# Substitutions in a minibinder against a mannose-6-phosphate isomerase-like protein

The target is a mannose-6-phosphate isomerase-like protein of the cupin superfamily, from Pseudomonadota.

Target sequence: MSMRLPRAAIARVPDGTRIVSVERMSRAFIKYHLDDGRAVHRFKMEEPHATPHDHPWSFDTEILDGGYVEEVFHLDPSGGWHSELVHRLPGETYHLDATHIHRIVELPTGDCWTLVRAGPHTRETRFWRFGDVVQSRAWHDRRWKRLG

Starting binder sequence: QLRDYNEKELQFYKSFLTEEQFEEFLKFLEEEEKKQEEQGGLVVYSIQELFEMFAEQNGLPIPDIPFFYQ

A model of the two together, with the target as the first chain:
């Protein structure tokens, strides 16, 4: 039996590239890995309880279609935090450091396609909770740790 | 040929299972990898997806693992 790639994914790869693998991260998040080391990401239906997280690498992103709204979290030197909403629109390109803490809170069109190039693996993803107390955990550790 | 799973990943999912369930999970991973290889190896499920499939298939609770996008 042969696997067929979705036409929507094929239409979104850069000219001169091809999809070499499909990595299903979840029902709502698929990575299409390209032969040049980049990936096309597809997000479907935002999760209402998406967890703030950072990344194991820095990466460059281009919004191919749909866009997303992210809540970006900033730790204050005093031990507190604040956040802001950032709207990422089709055609936009940007760089995110590995330490960028965010969650995607909305997909305005219900779908989002991005083109991503990741840098070297330099750290482990952490998950975060922001309340009166700031907590985090490495993805592989079930224990939440307080920042202060 | 079976994929090498990261030791941290295996220990994380093992922490939700009994020894017997973990042995069955490893067999499930082997069977799924063989299916993917028979289909050309193009589609790869994350270990989280495979664990959730295993848990559902065996009537086990799916733990509240943090959900995230990119």
């Amino acid at each position: 039996m042969s696997m067929r790639l979705p036409r929507a994914a094929i239409a979104r790869v850069p000219d001169g590239t091809r999809i070499v693998s499909v990595e299903r991260m979840s029902r709502a998040f698929i990575k299409y890995h390209l032969d040049d080391g980049r990936a096309v990401h597809r997000f479907k239906m935002e999760e209402p309880h998406a967890t703030p997280h950072d990344h194991p690498w820095s990466f460059d992103t281009e919004i191919l279609d749909g866009g997303y709204v992210e809540e970006v979290f900033h730790l204050d030197p005093s031990g507190g935090w604040h956040s802001e909403l950032v709207h990422r629109l089709p055609g936009e390109t940007y760089h995110l450091d590995a330490t960028h803490i965010h969650r995607i809170v909305e997909l305005p069109t219900g779908d989002c396609w991005t083109l991503v190039r990741a840098g070297p693996h330099t750290r482990e993803t952490r998950f975060w909770r922001f309340g009166d107390v700031v907590q985090s955990r490495a993805w592989h550790d079930r224990r939440w740790k307080r920042l202060g | 040929q079976l994929r090498d799973y990261n030791e941290k990943e295996l220990q994380f999912y093992k922490s939700f299972l009994t020894e017997e369930q973990f042995e069955e999970f490893l067999k499930f991973l082997e069977e799924e990898e063989k299916k993917q290889e028979e289909q050309g190896g193009l589609v790869v499920y994350s270990i989280q997806e495979l664990f959730e499939m295993f848990a559902e298939q065996n009537g086990l609770p799916i733990p509240d693992i943090p959900f995230f996008y990119q």

Every structure here is modeled, and every verdict on binding is a prediction drawn from the modeled interface rather than a measurement.

1. If the starting binder undergoes Phe12Asp/Tyr69Leu, its complex with the target is predicted to form far less readily. Phe12, in the binder's first helix, rests on target His140 and Arg142. Tyr69, in its C-terminal tail, lies against target Phe29 and Ile104 and hydrogen-bonds through its backbone to His53. The variant cannot be placed reliably, so lost aromatic packing is only a possible cause. The starting design remains the baseline.

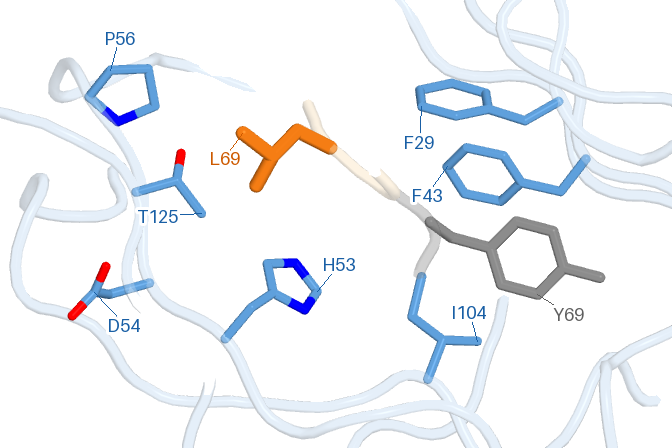
Tyr69Leu overlaid on the earlier pose near target Phe29, His53 and Ile104, with the old side chain gray, the new one orange and target residues blue. The close-ups each come from a single predicted structure, whose polar contacts are dashed; the text goes by what most predictions agree on, which may be fewer bonds.

2. With Phe16Ile/Phe68Met, binding is expected to decrease relative to the baseline. Binder Phe16, in the first helix, contacts target Arg142, while Phe68 in the tail meets target His53 and Phe127. Both replacements are hydrophobic but lack a flat ring, which may matter against such planar groups. The variant's position is too uncertain to confirm this, and it is dropped.

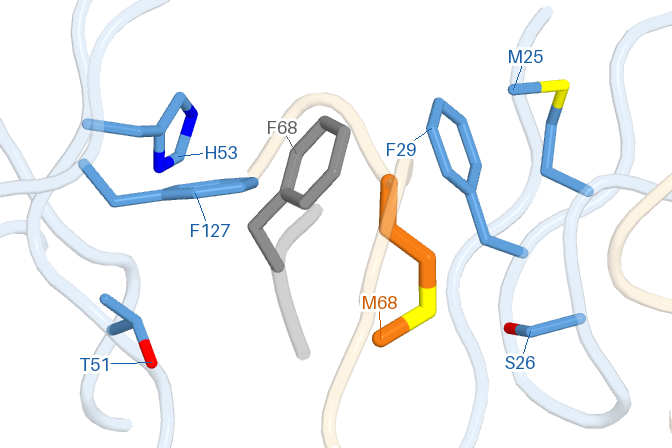
Phe68Met overlaid on the earlier pose, with target Thr51, His53 and Phe127.

3. For Val43Ile/Tyr69Glu, the prediction is weakened binding. Val43, in the binder's strand, sits against target Met3 and Arg24. Isoleucine adds bulk there, while glutamate puts a charge where tyrosine meets the nonpolar target residues Phe29 and Ile104. Either could be unfavorable, but no dependable pose emerges, and the baseline stands.

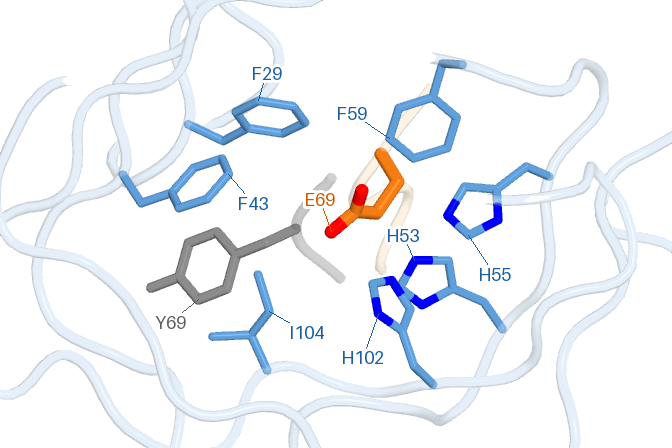
Tyr69Glu overlaid on the earlier pose, with target Phe29, Phe43, His53 and Ile104.

4. With Leu42Tyr/Glu49Val in place, the binder is predicted to bind about as well as before. Just ahead of the strand, Tyr42 keeps the backbone hydrogen bond to target Val22 and the contact with Leu5, trading packing on Ser21 for Met3, Val20 and Val22. In the third helix, Val49 only grazes target Ser26, against which glutamate packs. The effects may be small or may cancel, and neither substitution is kept.

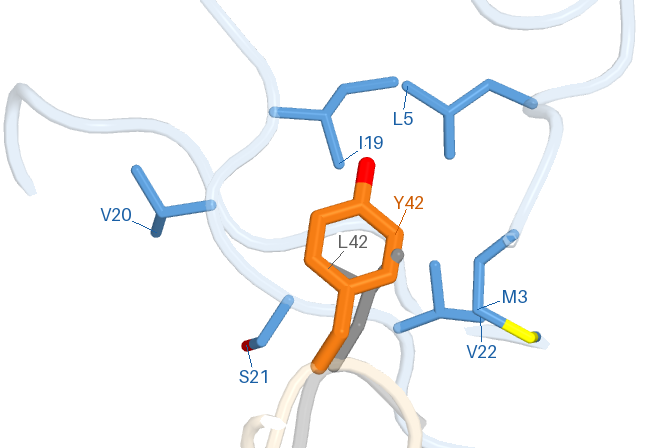
Leu42Tyr beside target Met3, Leu5, Val20, Ser21 and Val22.

5. Introduced into the baseline, Glu9Ala/Pro66Asp produces a gain in predicted binding. Ala9, in the first helix, still touches target Trp139. In the tail, Asp66 retains proline's packing on target Thr51 and Phe127, reaches His49, and adds hydrogen bonds to Thr51 and, through its backbone, Arg137. These bonds plausibly outweigh contacts lost by binder Tyr69 and Gln70, although removing a charge beside the tryptophan may also help. Both substitutions enter the baseline.

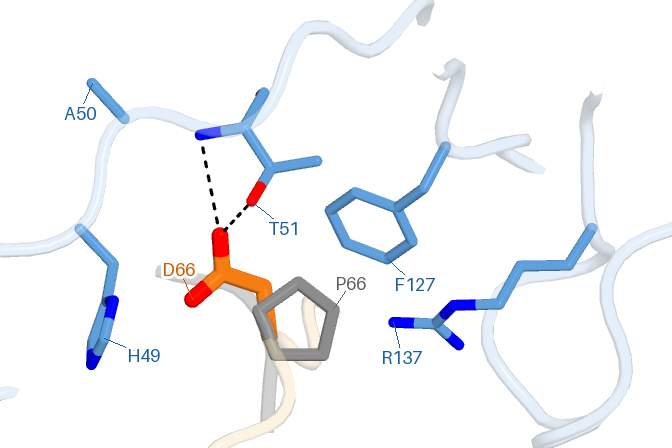
Pro66Asp among target His49, Thr51, Phe127 and Arg137.

6. If the new baseline undergoes Phe16Trp/Tyr69Glu, the complex is expected to form far less readily. Tryptophan enlarges the ring that meets target Arg142, and glutamate adds another negative charge to the tail. Binder Tyr69 has no stable contact in this baseline and the variant has no reliable pose, so the contacts do not explain the size of the loss. The pair is discarded.

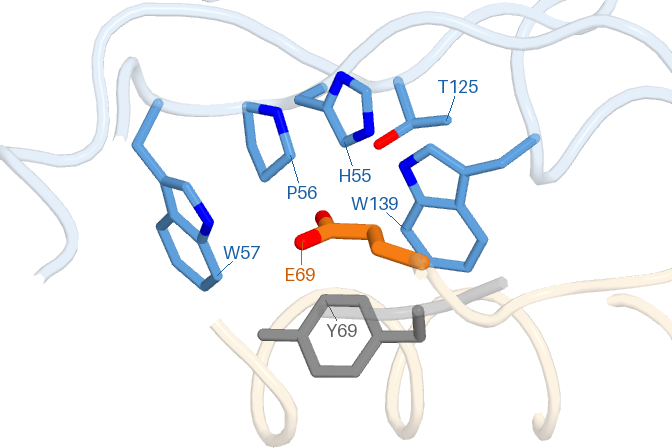
Tyr69Glu overlaid on the earlier pose, with target His55, Trp57 and Trp139.

7. Once Glu49Leu/Phe67Arg is introduced, binding is expected to increase. Binder Leu49 keeps the contact with target Ser26 and also lies against Arg24. In the tail, Arg67 gives up phenylalanine's packing on target Trp139 for a salt bridge with Glu47. Elsewhere, binder Tyr5 settles on target Trp139, while binder Asp66 loses some hydrogen bonding. Added packing, charge pairing or both could account for the gain, and both substitutions are carried forward.

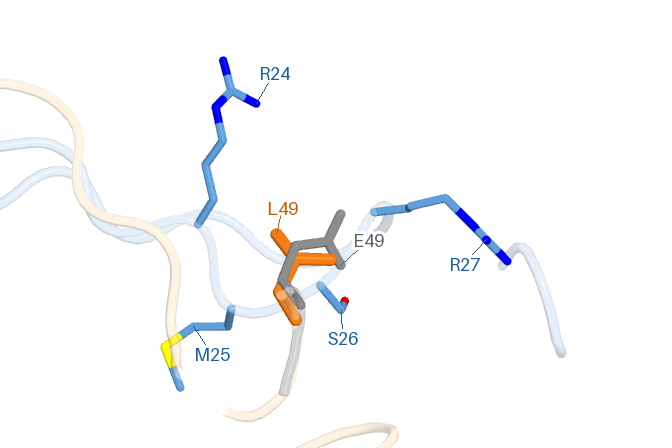
Glu49Leu alongside target Arg24, Met25, Ser26 and Arg27.

8. For Leu42Ile/Ser46Val, the prediction is greatly weakened binding. These positions flank the binder's strand, and both keep their backbone pairing, with target Val22 and Arg24 respectively. Valine, however, lacks the hydroxyl that Ser46 offers to the backbone of target Met25, and binder Phe16 also parts from target Arg142. The missing hydrogen bond is a likely contributor, apparently not repaid by wider packing. The baseline is retained.

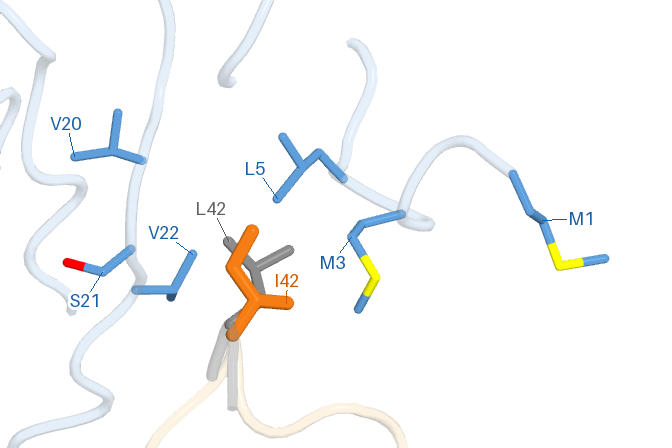
Leu42Ile beside target Met3, Val20, Ser21 and Val22.

9. With Phe68Ala/Gln70Met in place, modeled binding stays about the same. Binder Phe68 has no steady partner in this baseline, whereas alanine contacts target His53 and Phe127. The terminal Met70 loses glutamine's hydrogen bonds to target His41, His53 and His102, but meets Phe29 as well as Phe43. Nonpolar contact may be compensating for polar contact. Neither substitution is adopted.

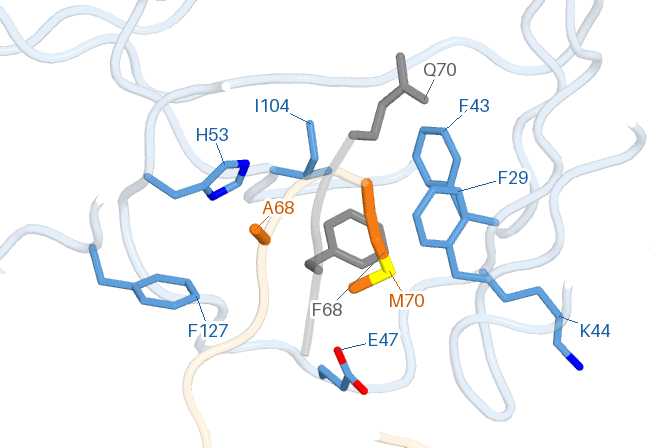
Gln70Met and Phe68Ala with target Phe29, Phe43, His53 and Phe127.

10. Introduced into the baseline, Tyr5Phe/Gly40Leu produces a large loss in predicted binding. Tyr5, in the first helix, leans on target Trp139, while Gly40, in the loop before the strand, has no lasting target contact. Glycine may permit a backbone turn that leucine resists, but this is conjecture because the variant cannot be positioned with confidence. It is set aside.

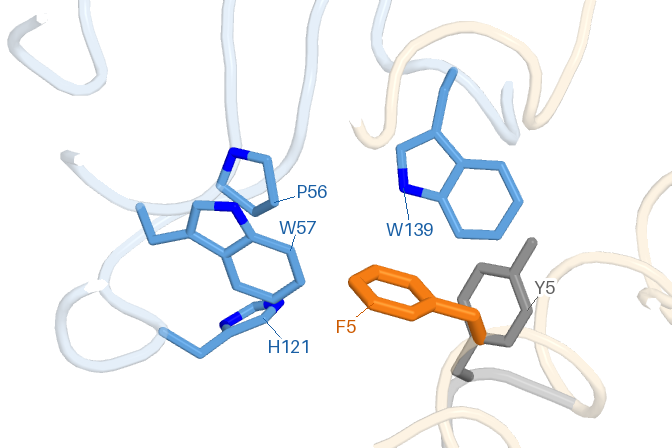
Tyr5Phe with target Pro56, Trp57, His121 and Trp139.

11. If the binder undergoes Tyr45Arg/Gln48Arg, the complex is predicted to form less readily. On the strand, Arg45 still lies against target Arg24, but now brings like charges together. In the third helix, Arg48 merely brushes target Met25 and Ser26, as marginal a contact as glutamine's. Repulsion at position 45 is the likelier explanation, and the baseline is unchanged.

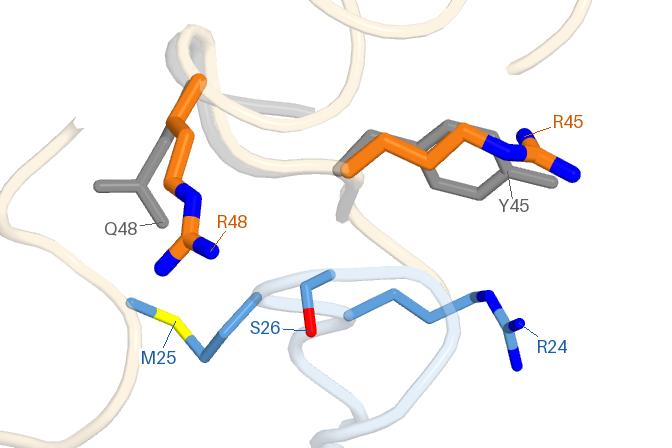
Tyr45Arg and Gln48Arg beside target Arg24, Met25 and Ser26.

12. With Tyr5Thr/Phe12Arg/Ser15Gly/Asp64Glu, binding is expected to fall sharply. Thr5 loses target Trp139, and Gly15 loses the backbone hydrogen bond to target Arg142. Arg12 bonds to the backbone of target Trp139, but abandons the packing on His140, Asp141 and Arg142 and approaches the like charge of Arg137. Binder position 64 makes little contact in either form. The damage probably lies in the first helix, and the variant is rejected.

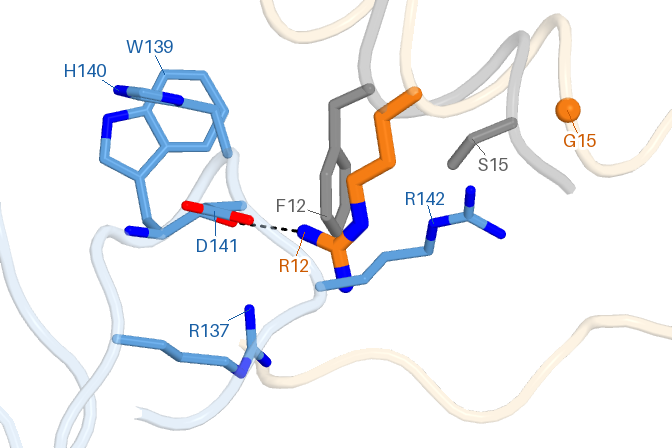
Phe12Arg and Ser15Gly with target Arg137, Trp139, His140 and Arg142.

13. For Glu38Ala/Arg67Ile, the prediction is essentially unchanged binding. Position 38, in the second helix, has no steady target contact before or after. Ile67 exchanges the salt bridge with target Glu47 for packing on Trp139, and binder Asp66 regains its backbone bond to target Arg137. The bridge formed in step 7 thus appears replaceable, though the baseline keeps Glu38 and Arg67.

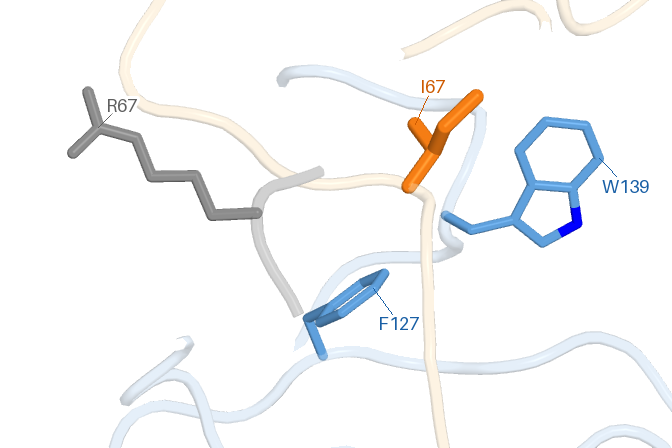
Arg67Ile, with the old binder overlaid on the new pose, near target Phe127 and Trp139.

14. With Lys8Arg/Leu42Ile in place, the binder is predicted to bind less well. Arg8, in the first helix, reproduces lysine's salt bridge to target Glu124 and its packing on Trp139 and His140. Ile42 holds the backbone bond to target Val22 but loses contact with Ser21. Together with step 8, this suggests that branching next to the backbone suits position 42 poorly, although neither step isolates it. Both substitutions are dropped.

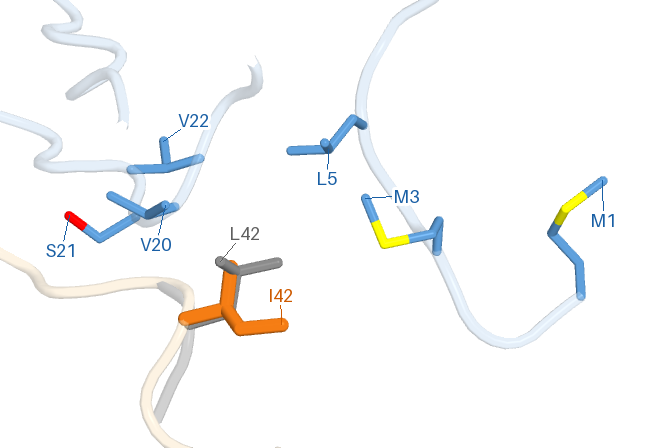
Leu42Ile near target Leu5, Val20, Ser21 and Val22.

15. Introduced into the baseline, Phe12Trp/Val44Tyr produces little net change in predicted binding. Trp12 preserves phenylalanine's contacts and extends to target Trp139. On the strand, Tyr44 keeps its backbone bonds to target Val22 and Arg24 and adds packing on Val22 and Glu23. Binder Tyr5, meanwhile, loses target Trp139. The larger rings seem tolerated without benefit and are not kept.

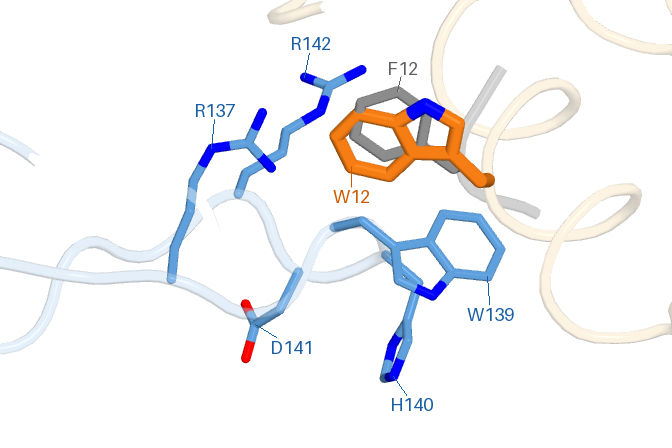
Phe12Trp with target Trp139, His140, Asp141 and Arg142.

16. If the binder undergoes Tyr5Phe/Asp64Tyr/Tyr69Gln/Gln70Ala, the complex is predicted to form more readily. Phe5 stays on target Trp139, and Tyr64 remains peripheral. Where Tyr69 only skims the surface, Gln69 hydrogen-bonds to target Glu47 and the Ile104 backbone while packing against His53 and Ile104. Ala70 loses the bond to target His41, but keeps its backbone bonds to His53 and His102 and fits against Phe29 and Phe43. Binder Glu52 also gains a salt bridge with target Arg27. The neutral amide of Gln69, able to donate and accept hydrogen bonds, is a plausible but unisolated contributor. All four substitutions join the baseline.

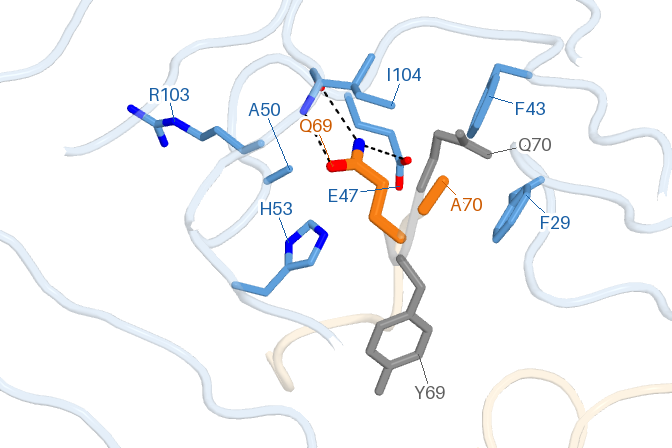
Gln70Ala and Tyr69Gln among target Phe29, Phe43, Glu47, His53 and Ile104.

17. Once Ser15Val/Phe16Asn/Leu42Asn/Gln48Ser is introduced, binding is expected to decrease greatly. Val15 and Asn16 scarcely reach target Arg142, forfeiting a backbone hydrogen bond and ring packing respectively. Asn42 keeps its backbone bond to target Val22 but leaves Leu5 and Ser21 for Met3. The shorter Ser48 loses the bond that Gln48 now makes to the backbone of target Met25. Losses across separate patches probably add up, and the baseline holds.

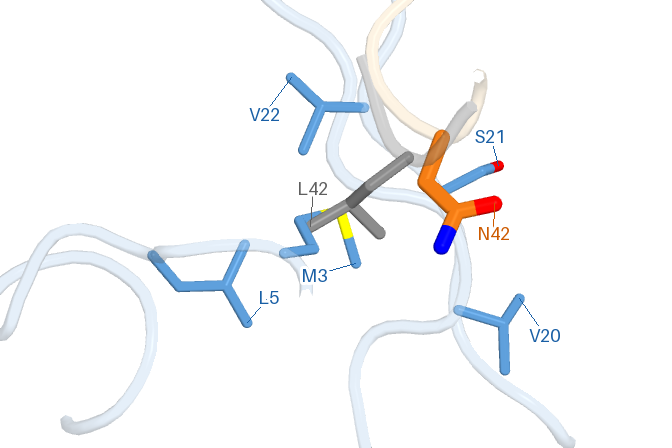
Leu42Asn beside target Met3, Leu5, Ser21 and Val22.

18. For Phe5Gln/Lys8Glu/Ala9Leu/Asp66Ser, the prediction is much weaker binding. Gln5 loses target Trp139, although Leu9 maintains its own contact with that ring. The charge reversal at position 8 removes the salt bridge to target Glu124. Ser66 loses target Thr51 and offers only a hydrogen bond to Arg137, with which aspartate forms a salt bridge in this baseline. The bridge from binder Glu52 to target Arg27 also disappears, while binder Arg67 regains target Glu47. Poorer charge pairing and packing are likely causes, and the variant is discarded.

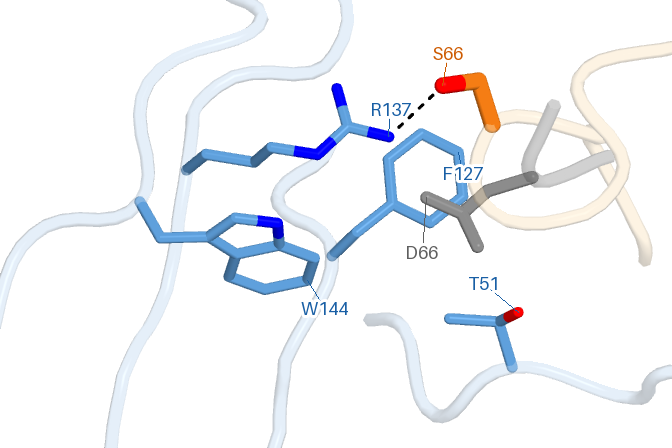
Asp66Ser with target Thr51, Phe127, Arg137 and Trp144.

The best design is the baseline established in step 16. It carries Tyr5Phe/Glu9Ala/Glu49Leu/Asp64Tyr/Pro66Asp/Phe67Arg/Tyr69Gln/Gln70Ala, has a confidently modeled interface, and is predicted to bind far better than the starting design.

Final binder sequence: QLRDFNEKALQFYKSFLTEEQFEEFLKFLEEEEKKQEEQGGLVVYSIQLLFEMFAEQNGLPIPYIDRFQA

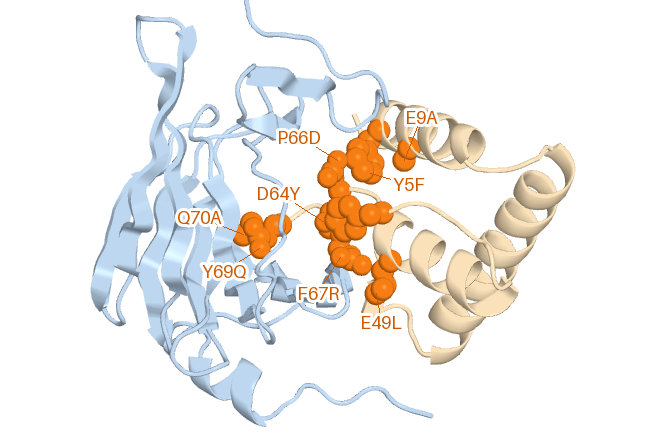
The whole final complex, with the target pale blue, the binder pale orange and the side chains that differ from the start as orange spheres.

The predictions favor a binder that engages this target through its first helix, its strand region and its tail, though preferences at single positions are inferred from combined substitutions. In the first helix, they favor aromatic rings at 5, 12 and 16 against the target stretch from Trp139 to Arg142. Alanine suffices at 9, a positive side chain at 8 pairs with target Glu124, and serine at 15 accompanies a backbone bond to target Arg142.

Around the strand, they favor backbone pairing of binder positions 42, 44 and 46 with target Val22 and Arg24. This goes with leucine or tyrosine at 42, valine at 43, an uncharged ring at 45, and serine at 46 and glutamine at 48 to bond with the backbone of target Met25. Nearby, binder Leu49 supplies packing, and Glu52 and Glu56 pair with target Arg27.

In the tail, they favor aspartate at 66 for target Thr51 and Arg137, glutamine at 69 for target Glu47 and Ile104, and a residue at 70, for which alanine is enough, against target Phe29 and Phe43. Binder position 67 appears more permissive.

The binder changes to avoid are those that accompany predicted losses: removing rings from the first helix, reversing the charge at 8, placing arginine at 12 or 45, using isoleucine or asparagine at 42, putting glutamate or leucine at 69, and replacing Gly40 or Ser46 with a bulkier nonpolar residue.